# Nanobody swaps against a DNA repair methyltransferase

The target is methylated-DNA--[protein]-cysteine S-methyltransferase from Pseudomonadota.

Target sequence: MNSDRNTSARTTFSAILTLPFGGLGVRADHNCIRELVFLPPGTLARAPDSPLAERAAMQLLAWLDDPDRPFDLPLAERGTPFQRRVWSSIAAIPRGSHRTYGEIAATMNSAARAVGQACGANPFPIVVPCHRVVAAGGGLGGFANSTGGYLLDTKRWLLQFEAGR

Starting nanobody, numbered sequentially along the chain: QVQLVESGGGLVQPGGSLRLSCAASGFTIGKYIMSWVRQAPGEGFEWVSSIFRRGPTLDGDSAKGRFTTSRDDAKNTLYLQMSNLQPEDTGVYYCATSRFSGYELTFDSWGQGTQVTVSS

Modelled complex:
Amino acid sequence: MNSDRNTSARTTFSAILTLPFGGLGVRADHNCIRELVFLPPGTLARAPDSPLAERAAMQLLAWLDDPDRPFDLPLAERGTPFQRRVWSSIAAIPRGSHRTYGEIAATMNSAARAVGQACGANPFPIVVPCHRVVAAGGGLGGFANSTGGYLLDTKRWLLQFEAGR
Amino acid sequence: QVQLVESGGGLVQPGGSLRLSCAASGFTIGKYIMSWVRQAPGEGFEWVSSIFRRGPTLDGDSAKGRFTTSRDDAKNTLYLQMSNLQPEDTGVYYCATSRFSGYELTFDSWGQGTQVTVSS
Repeated sequence: MNSDRNTSARTTFSAILTLPFGGLGVRADHNCIRELVFLPPGTLARAPDSPLAERAAMQLLAWLDDPDRPFDLPLAERGTPFQRRVWSSIAAIPRGSHRTYGEIAATMNSAARAVGQACGANPFPIVVPCHRVVAAGGGLGGFANSTGGYLLDTKRWLLQFEAGR
Repeated sequence: QVQLVESGGGLVQPGGSLRLSCAASGFTIGKYIMSWVRQAPGEGFEWVSSIFRRGPTLDGDSAKGRFTTSRDDAKNTLYLQMSNLQPEDTGVYYCATSRFSGYELTFDSWGQGTQVTVSS
């Protein structure tokens, strides 16, 4: 008997990449990338099942080759107006740089906790670089609605990768 | 001088397996995107798979589920493990160094190729 969670993850993802930090799942329809999902280390790869999924996979591998390479992918329109404002602000953070949740919140007359919640709701990590938002005082904060485990390890990896050139 | 030498090809029955090797000299394969490309008789080149500098692989449609690309950095050698071979897999298999041009792979240095023939 297959695990419903494992079987669903495989059949619902259009691709799964096995990257140095762990798995990365791609959900795509025929027009748009619907979401990118960090998956635990050890997750089995899944070959892209459509031209758009293959385009996303290739661009993610091109980004891994050179993190300054921009993405050119059609992303589904997601999120509330507030979430989209936060994600737009995050998109402007250059590689190798970071901002605090408070710094972003100040630009929108909001609070660091609200910005953190919007970061955790980001459906397109890496492409919208929410890993570049950190806690004041040098801490990482959370990542993808988690404060530990493989997700925080992934955030640490991404920051180190982008700092290394 | 950069050189790539493929080996391990041969005649195999349908359903069989082969392991191809690509020995590199004159450069360190771990610093490059390395690819397998094949050419069936009378056809153009078909990308088979690539292994990227940081370890991930990406497989073309013909390879997924059947072929596995790996490398041994200590031996400076690229491998293609092929299983469940079918007559459509017949062709000359090349290894190549690769780079991204925009979002597409281009192939720079090529080996001589090794012949794979799948026949009853």

All structures and binding effects described here are computed predictions, not measurements.

## CDR2 and CDR3 along the target's helical face

With the starting nanobody as the reference, what does R53→W in CDR2 do?

Prediction: The design is much less likely to bind, by the model. The binder's R53 forms a salt bridge with target D65 and a hydrogen bond to its backbone. With tryptophan there, the model finds no reliable binding arrangement, perhaps because a bulky, neutral ring cannot replace the charge pairing.

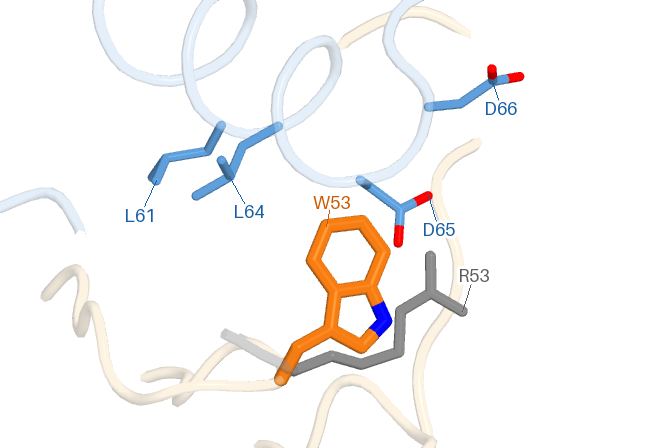
R53→W, laid onto the earlier design's pose near target L61, L64, D65 and D66, with the old side chain gray, the new one orange and target residues blue. The close-ups each come from a single predicted structure, whose polar contacts are dashed; the discussion ignores those that don't recur across predictions.

How does L105→I in CDR3 compare with the reference?

Prediction: Expected binding is about the same. The binder's L105 has no consistent contact with the target, while isoleucine rests against target M58. This added nonpolar contact brings no clear gain, and leucine stays.

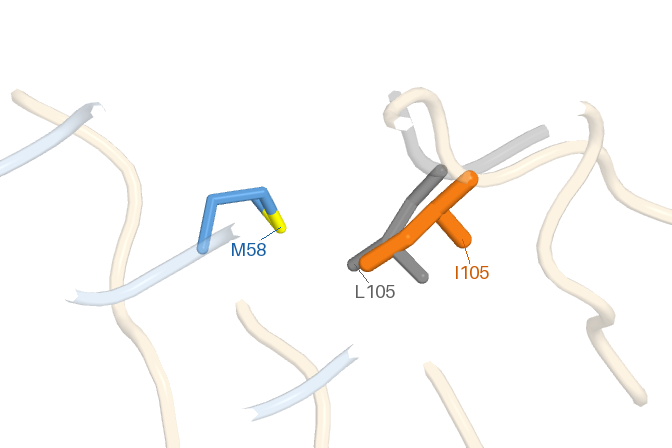
L105→I beside target M58.

What happens with R53→E?

Prediction: This swap is expected to hurt badly, and no dependable pose emerges. Glutamate puts a negative charge where the binder's arginine pairs with target D65, so repulsion probably replaces attraction.

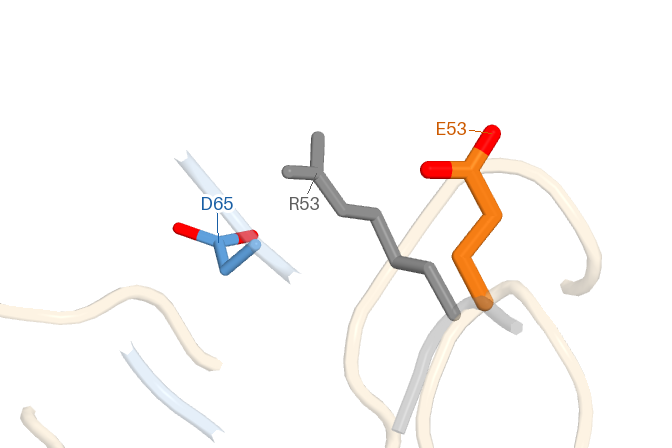
R53→E and target D65.

What is the effect of F52→L in CDR2?

Prediction: The design is predicted to bind far worse. The binder's F52 lies against target L61, whereas the leucine version cannot be placed on the target with confidence. Both side chains are hydrophobic, which suggests that the size and flat shape of the ring matter too.

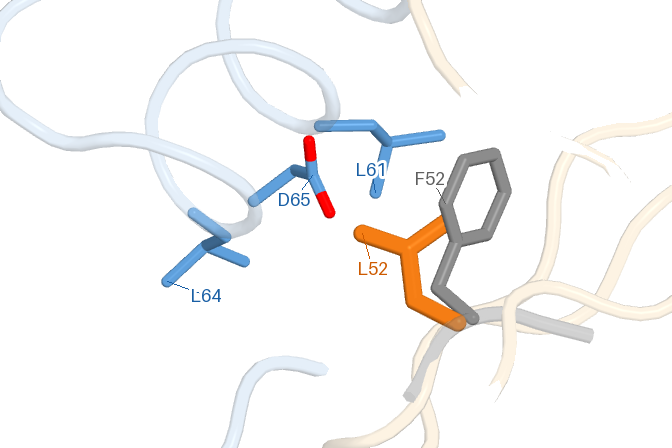
F52→L near target L61, L64 and D65.

How does R54→N in CDR2 fare?

Prediction: Modelled binding is essentially unchanged. The binder's R54 reaches target P20, L64 and F161, and the shorter asparagine keeps only P20. The binder's framework K64 trades contacts with target A47 and P48 for a salt bridge to target E54, while binder P56 loses target L64. Arginine's long reach seems dispensable, but the reference stays as it is.

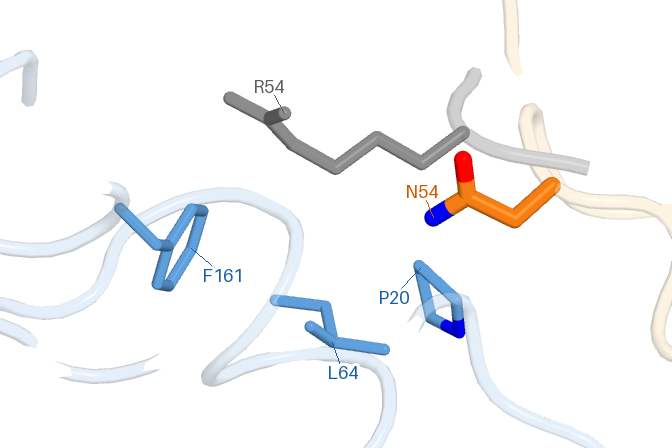
R54→N with target P20, L64 and F161.

What does S101→D in CDR3 do?

Prediction: This design is expected to be a stronger binder, and it becomes the reference. The binder's S101 has no stable target contact, and aspartate only grazes R69 in a target loop. The pose shifts, however: binder W47, in the framework, now meets target E54 and M58, and binder F52 also reaches M58. In exchange, binder P56 loses target L64, binder L58 loses target L61, and binder K64 loses its hydrogen bond to the backbone of target P48.

A negative charge near R69 may encourage the new pose, though no salt bridge is seen. The gain could come largely from the aromatic contacts around M58.

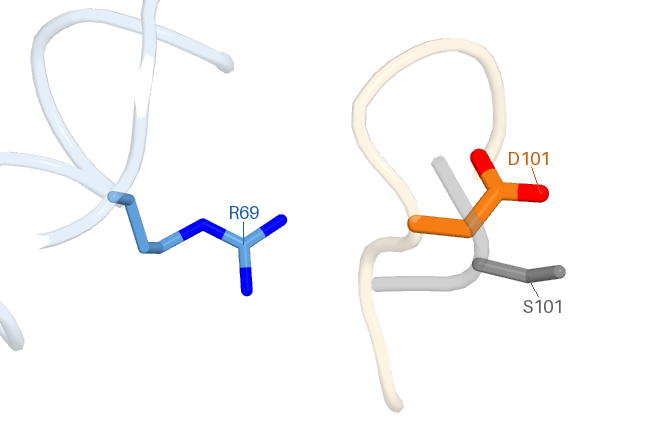
S101→D near target R69, with the old binder laid onto the new pose.

## CDR2 beside the target's strand

With D101 carried forward, what does P56→A change?

Prediction: It is expected neither to help nor to hurt. The binder's P56 touches target L19, in a strand, and L61, in a helix. The smaller alanine keeps only L61, so the strand contact appears to contribute little. The reference retains proline.

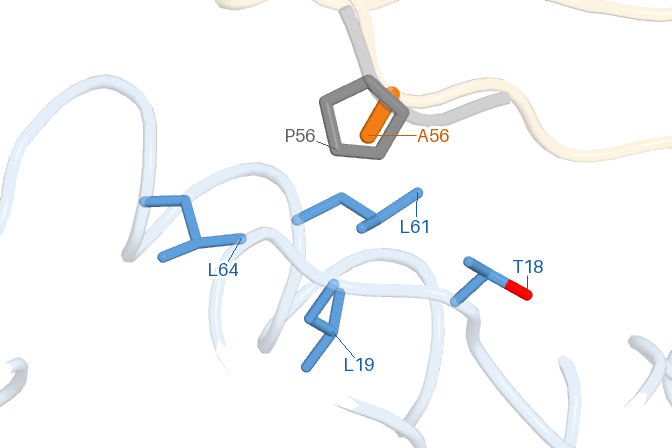
P56→A near target T18, L19, L61 and L64.

## CDR1 near target D65

How does I33→K compare with the reference?

Prediction: A much weaker binder is expected. The binder's I33 only brushes target D65, and lysine does no more, forming no salt bridge despite its positive charge. Binder F52 also loses target M58. These small contact changes do not fully explain so large a drop.

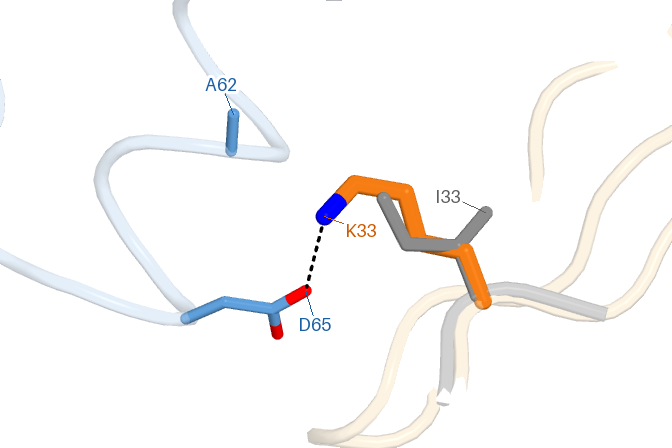
I33→K near target A62 and D65.

What about I33→H?

Prediction: The design is predicted to bind worse. Histidine lies against target D65 and hydrogen-bonds to it, but the pose shifts. Binder L58 gains target L61, and binder F100 gains L61 and D65. Meanwhile, binder W47 loses target E54, and binder F52 loses A62 and D65. Both swaps at position 33 cost F52 some contact, so isoleucine may help hold that ring in place.

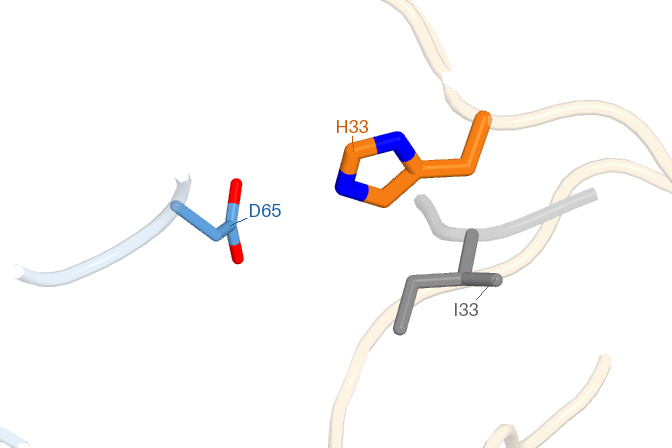
I33→H beside target D65.

## The binder's side chains around target M58 and D65

What follows from F100→S in CDR3?

Prediction: This swap is expected to hurt. The binder's F100 covers target M58, Q59 and A62, and its backbone hydrogen-bonds to target R69. Serine keeps only the backbone bond. Binder K64 regains its bond to target P48, but binder W47 loses target E54 and M58, and binder F52 loses M58. The phenyl ring seems to support the wider hydrophobic cluster.

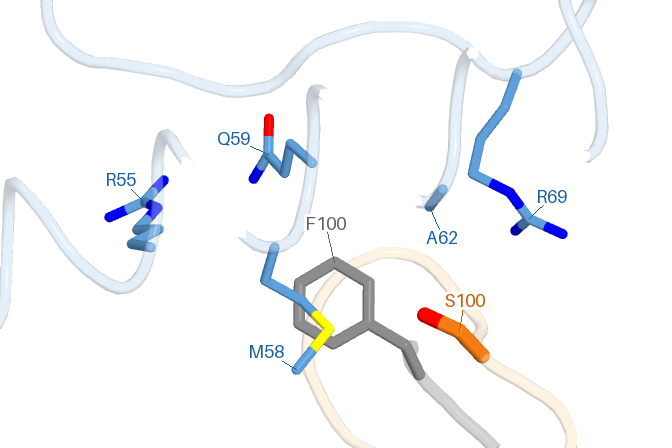
F100→S with target R55, M58, Q59, A62 and R69.

What does R53→H do?

Prediction: By the model, the design is less likely to bind. Like the binder's arginine, histidine sits against target D65 and hydrogen-bonds to it through its own backbone, but the salt bridge is gone. Histidine is mostly uncharged at neutral pH. Together with the tryptophan and glutamate results, this points to a need for positive charge here.

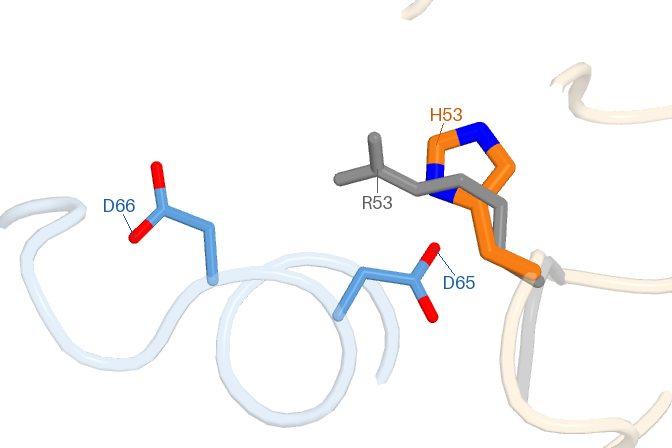
R53→H near target D65 and D66.

How does F100→K fare?

Prediction: It is predicted to bind much worse, with no trustworthy pose. Lysine removes the binder's ring from target M58, Q59 and A62 and may bring a positive charge close to target R55 and R69. Loss of the ring plus repulsion could explain why it fares worse than serine.

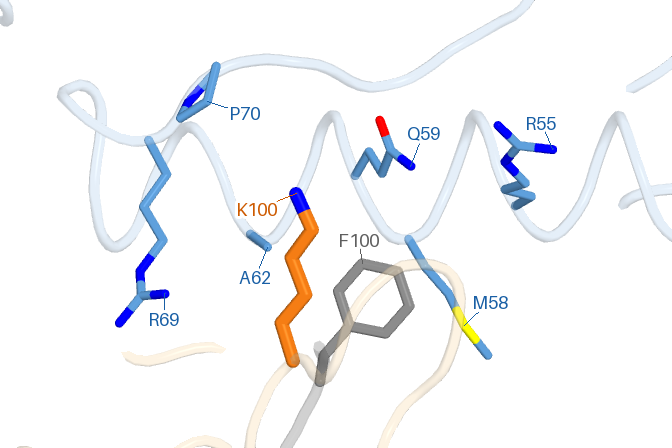
F100→K near target R55, M58, Q59, A62, R69 and P70.

What is the effect of L58→F in CDR2?

Prediction: The swap is expected to hurt considerably. The binder's L58 fits against target P48, A57 and M58, and phenylalanine extends this to E54 and L61. Binder W47, however, loses target E54, and binder R54 gives up its close contact with target D65 while gaining a hydrogen bond to the backbone of L64. The ring may crowd a space that leucine already fills, so touching more residues need not mean a better fit.

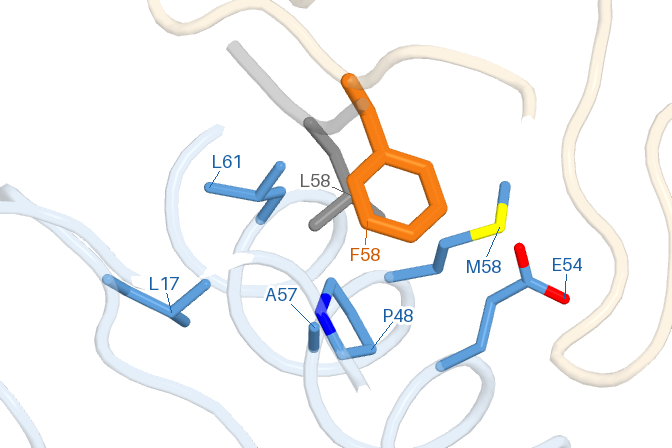
L58→F among target L17, P48, E54, A57, M58 and L61.

What happens with L105→W?

Prediction: The model makes this design far less likely to bind. In the reference's shifted pose, binder L105 rests on target M58, which tryptophan hardly reaches. Binder W47 loses target E54, binder F52 loses M58, and the backbone of binder R54 loses its bond to D65. New contacts from binder I33 to target D65 and binder K64 to target P48 do not compensate. Since isoleucine is tolerated in the starting design, bulk is the likely problem.

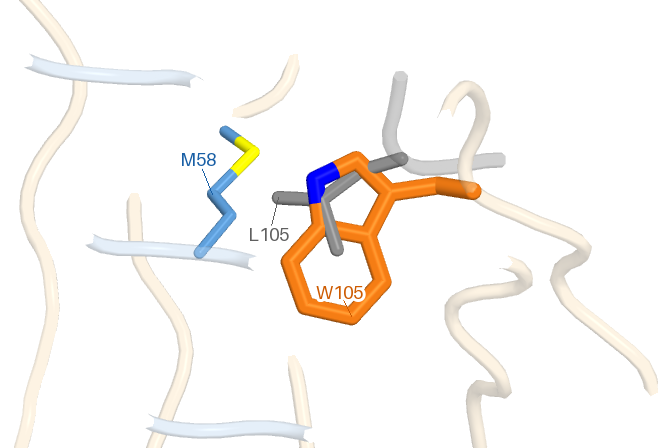
L105→W beside target M58.

How does F52→Y compare with the reference?

Prediction: Tyrosine is expected to make a much weaker binder. The binder's F52 now spans target M58, L61, A62 and D65, but tyrosine keeps only L61, and binder R54 loses its close contact with D65. The added hydroxyl may have neither room nor a polar partner. With the leucine result, this suggests a site closely matched to phenylalanine.

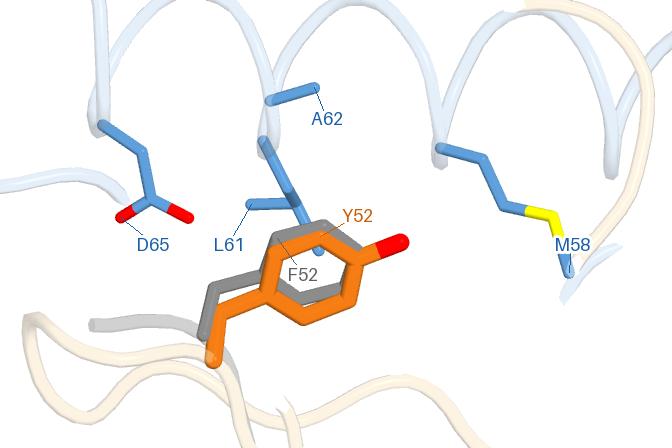
F52→Y with target M58, L61, A62 and D65.

What does R54→S do?

Prediction: The design is predicted to bind better and becomes the reference. The binder's R54 lies against target L64, D65 and F161, with a backbone hydrogen bond to D65. Serine gives up that packing, keeps the backbone bond and adds a side-chain hydrogen bond to D65. This short polar link plausibly explains the gain: asparagine, tested in the starting design, also shortens the side chain but makes no such bond and brings no predicted benefit.

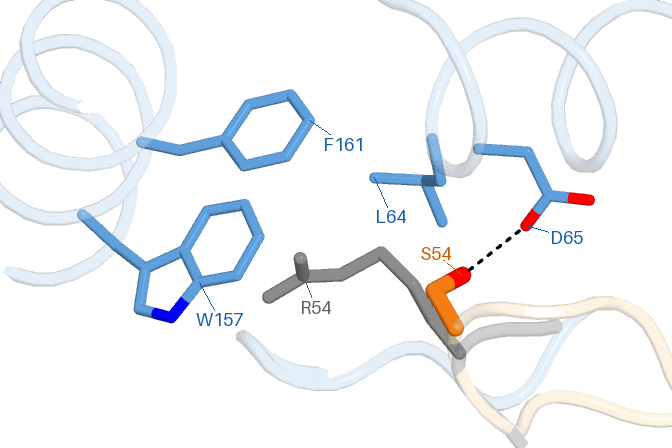
R54→S near target L64, D65, W157 and F161.

## What this target wants from a binder

The best design overall carries S101→D + R54→S. It is predicted to bind much better than the starting nanobody, and its interface is modelled with confidence.

Final sequence: QVQLVESGGGLVQPGGSLRLSCAASGFTIGKYIMSWVRQAPGEGFEWVSSIFRSGPTLDGDSAKGRFTTSRDDAKNTLYLQMSNLQPEDTGVYYCATSRFDGYELTFDSWGQGTQVTVSS

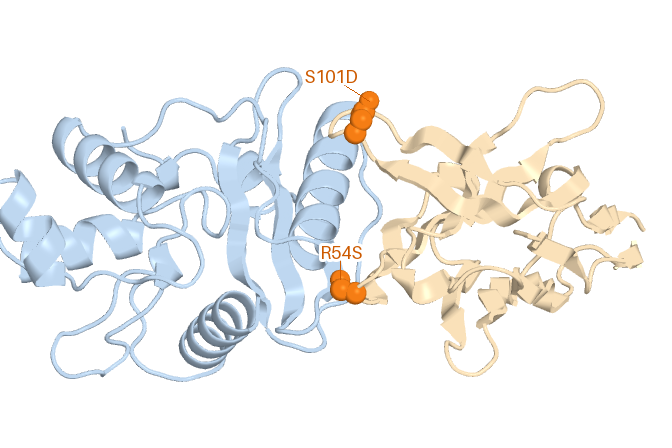
The whole final complex, with the target pale blue, the binder pale orange and the side chains that differ from the start shown as orange spheres.

The predictions favor a snug hydrophobic cluster around M58 on the target's helical face, supplied by binder W47, F52, L58, F100 and L105. Phenylalanine is preferred at binder positions 52 and 100, and a medium-sized aliphatic side chain at 58 and 105.

At target D65, they favor a positive arginine at binder position 53 and a small hydrogen-bonding serine at 54, with isoleucine kept at 33. Aspartate is favored at binder position 101, near target R69, while 56 tolerates proline or alanine. Binder G102 and Y103 add hydrogen bonds to target Q59 and D72, although no swap tests their importance.

The predictions argue against removing the charge at binder position 53, altering the ring at 52, enlarging 58 or 105, and putting the tested polar or charged side chains at 33 or 100. A new contact is of little use if it disturbs the fit around target M58 and D65.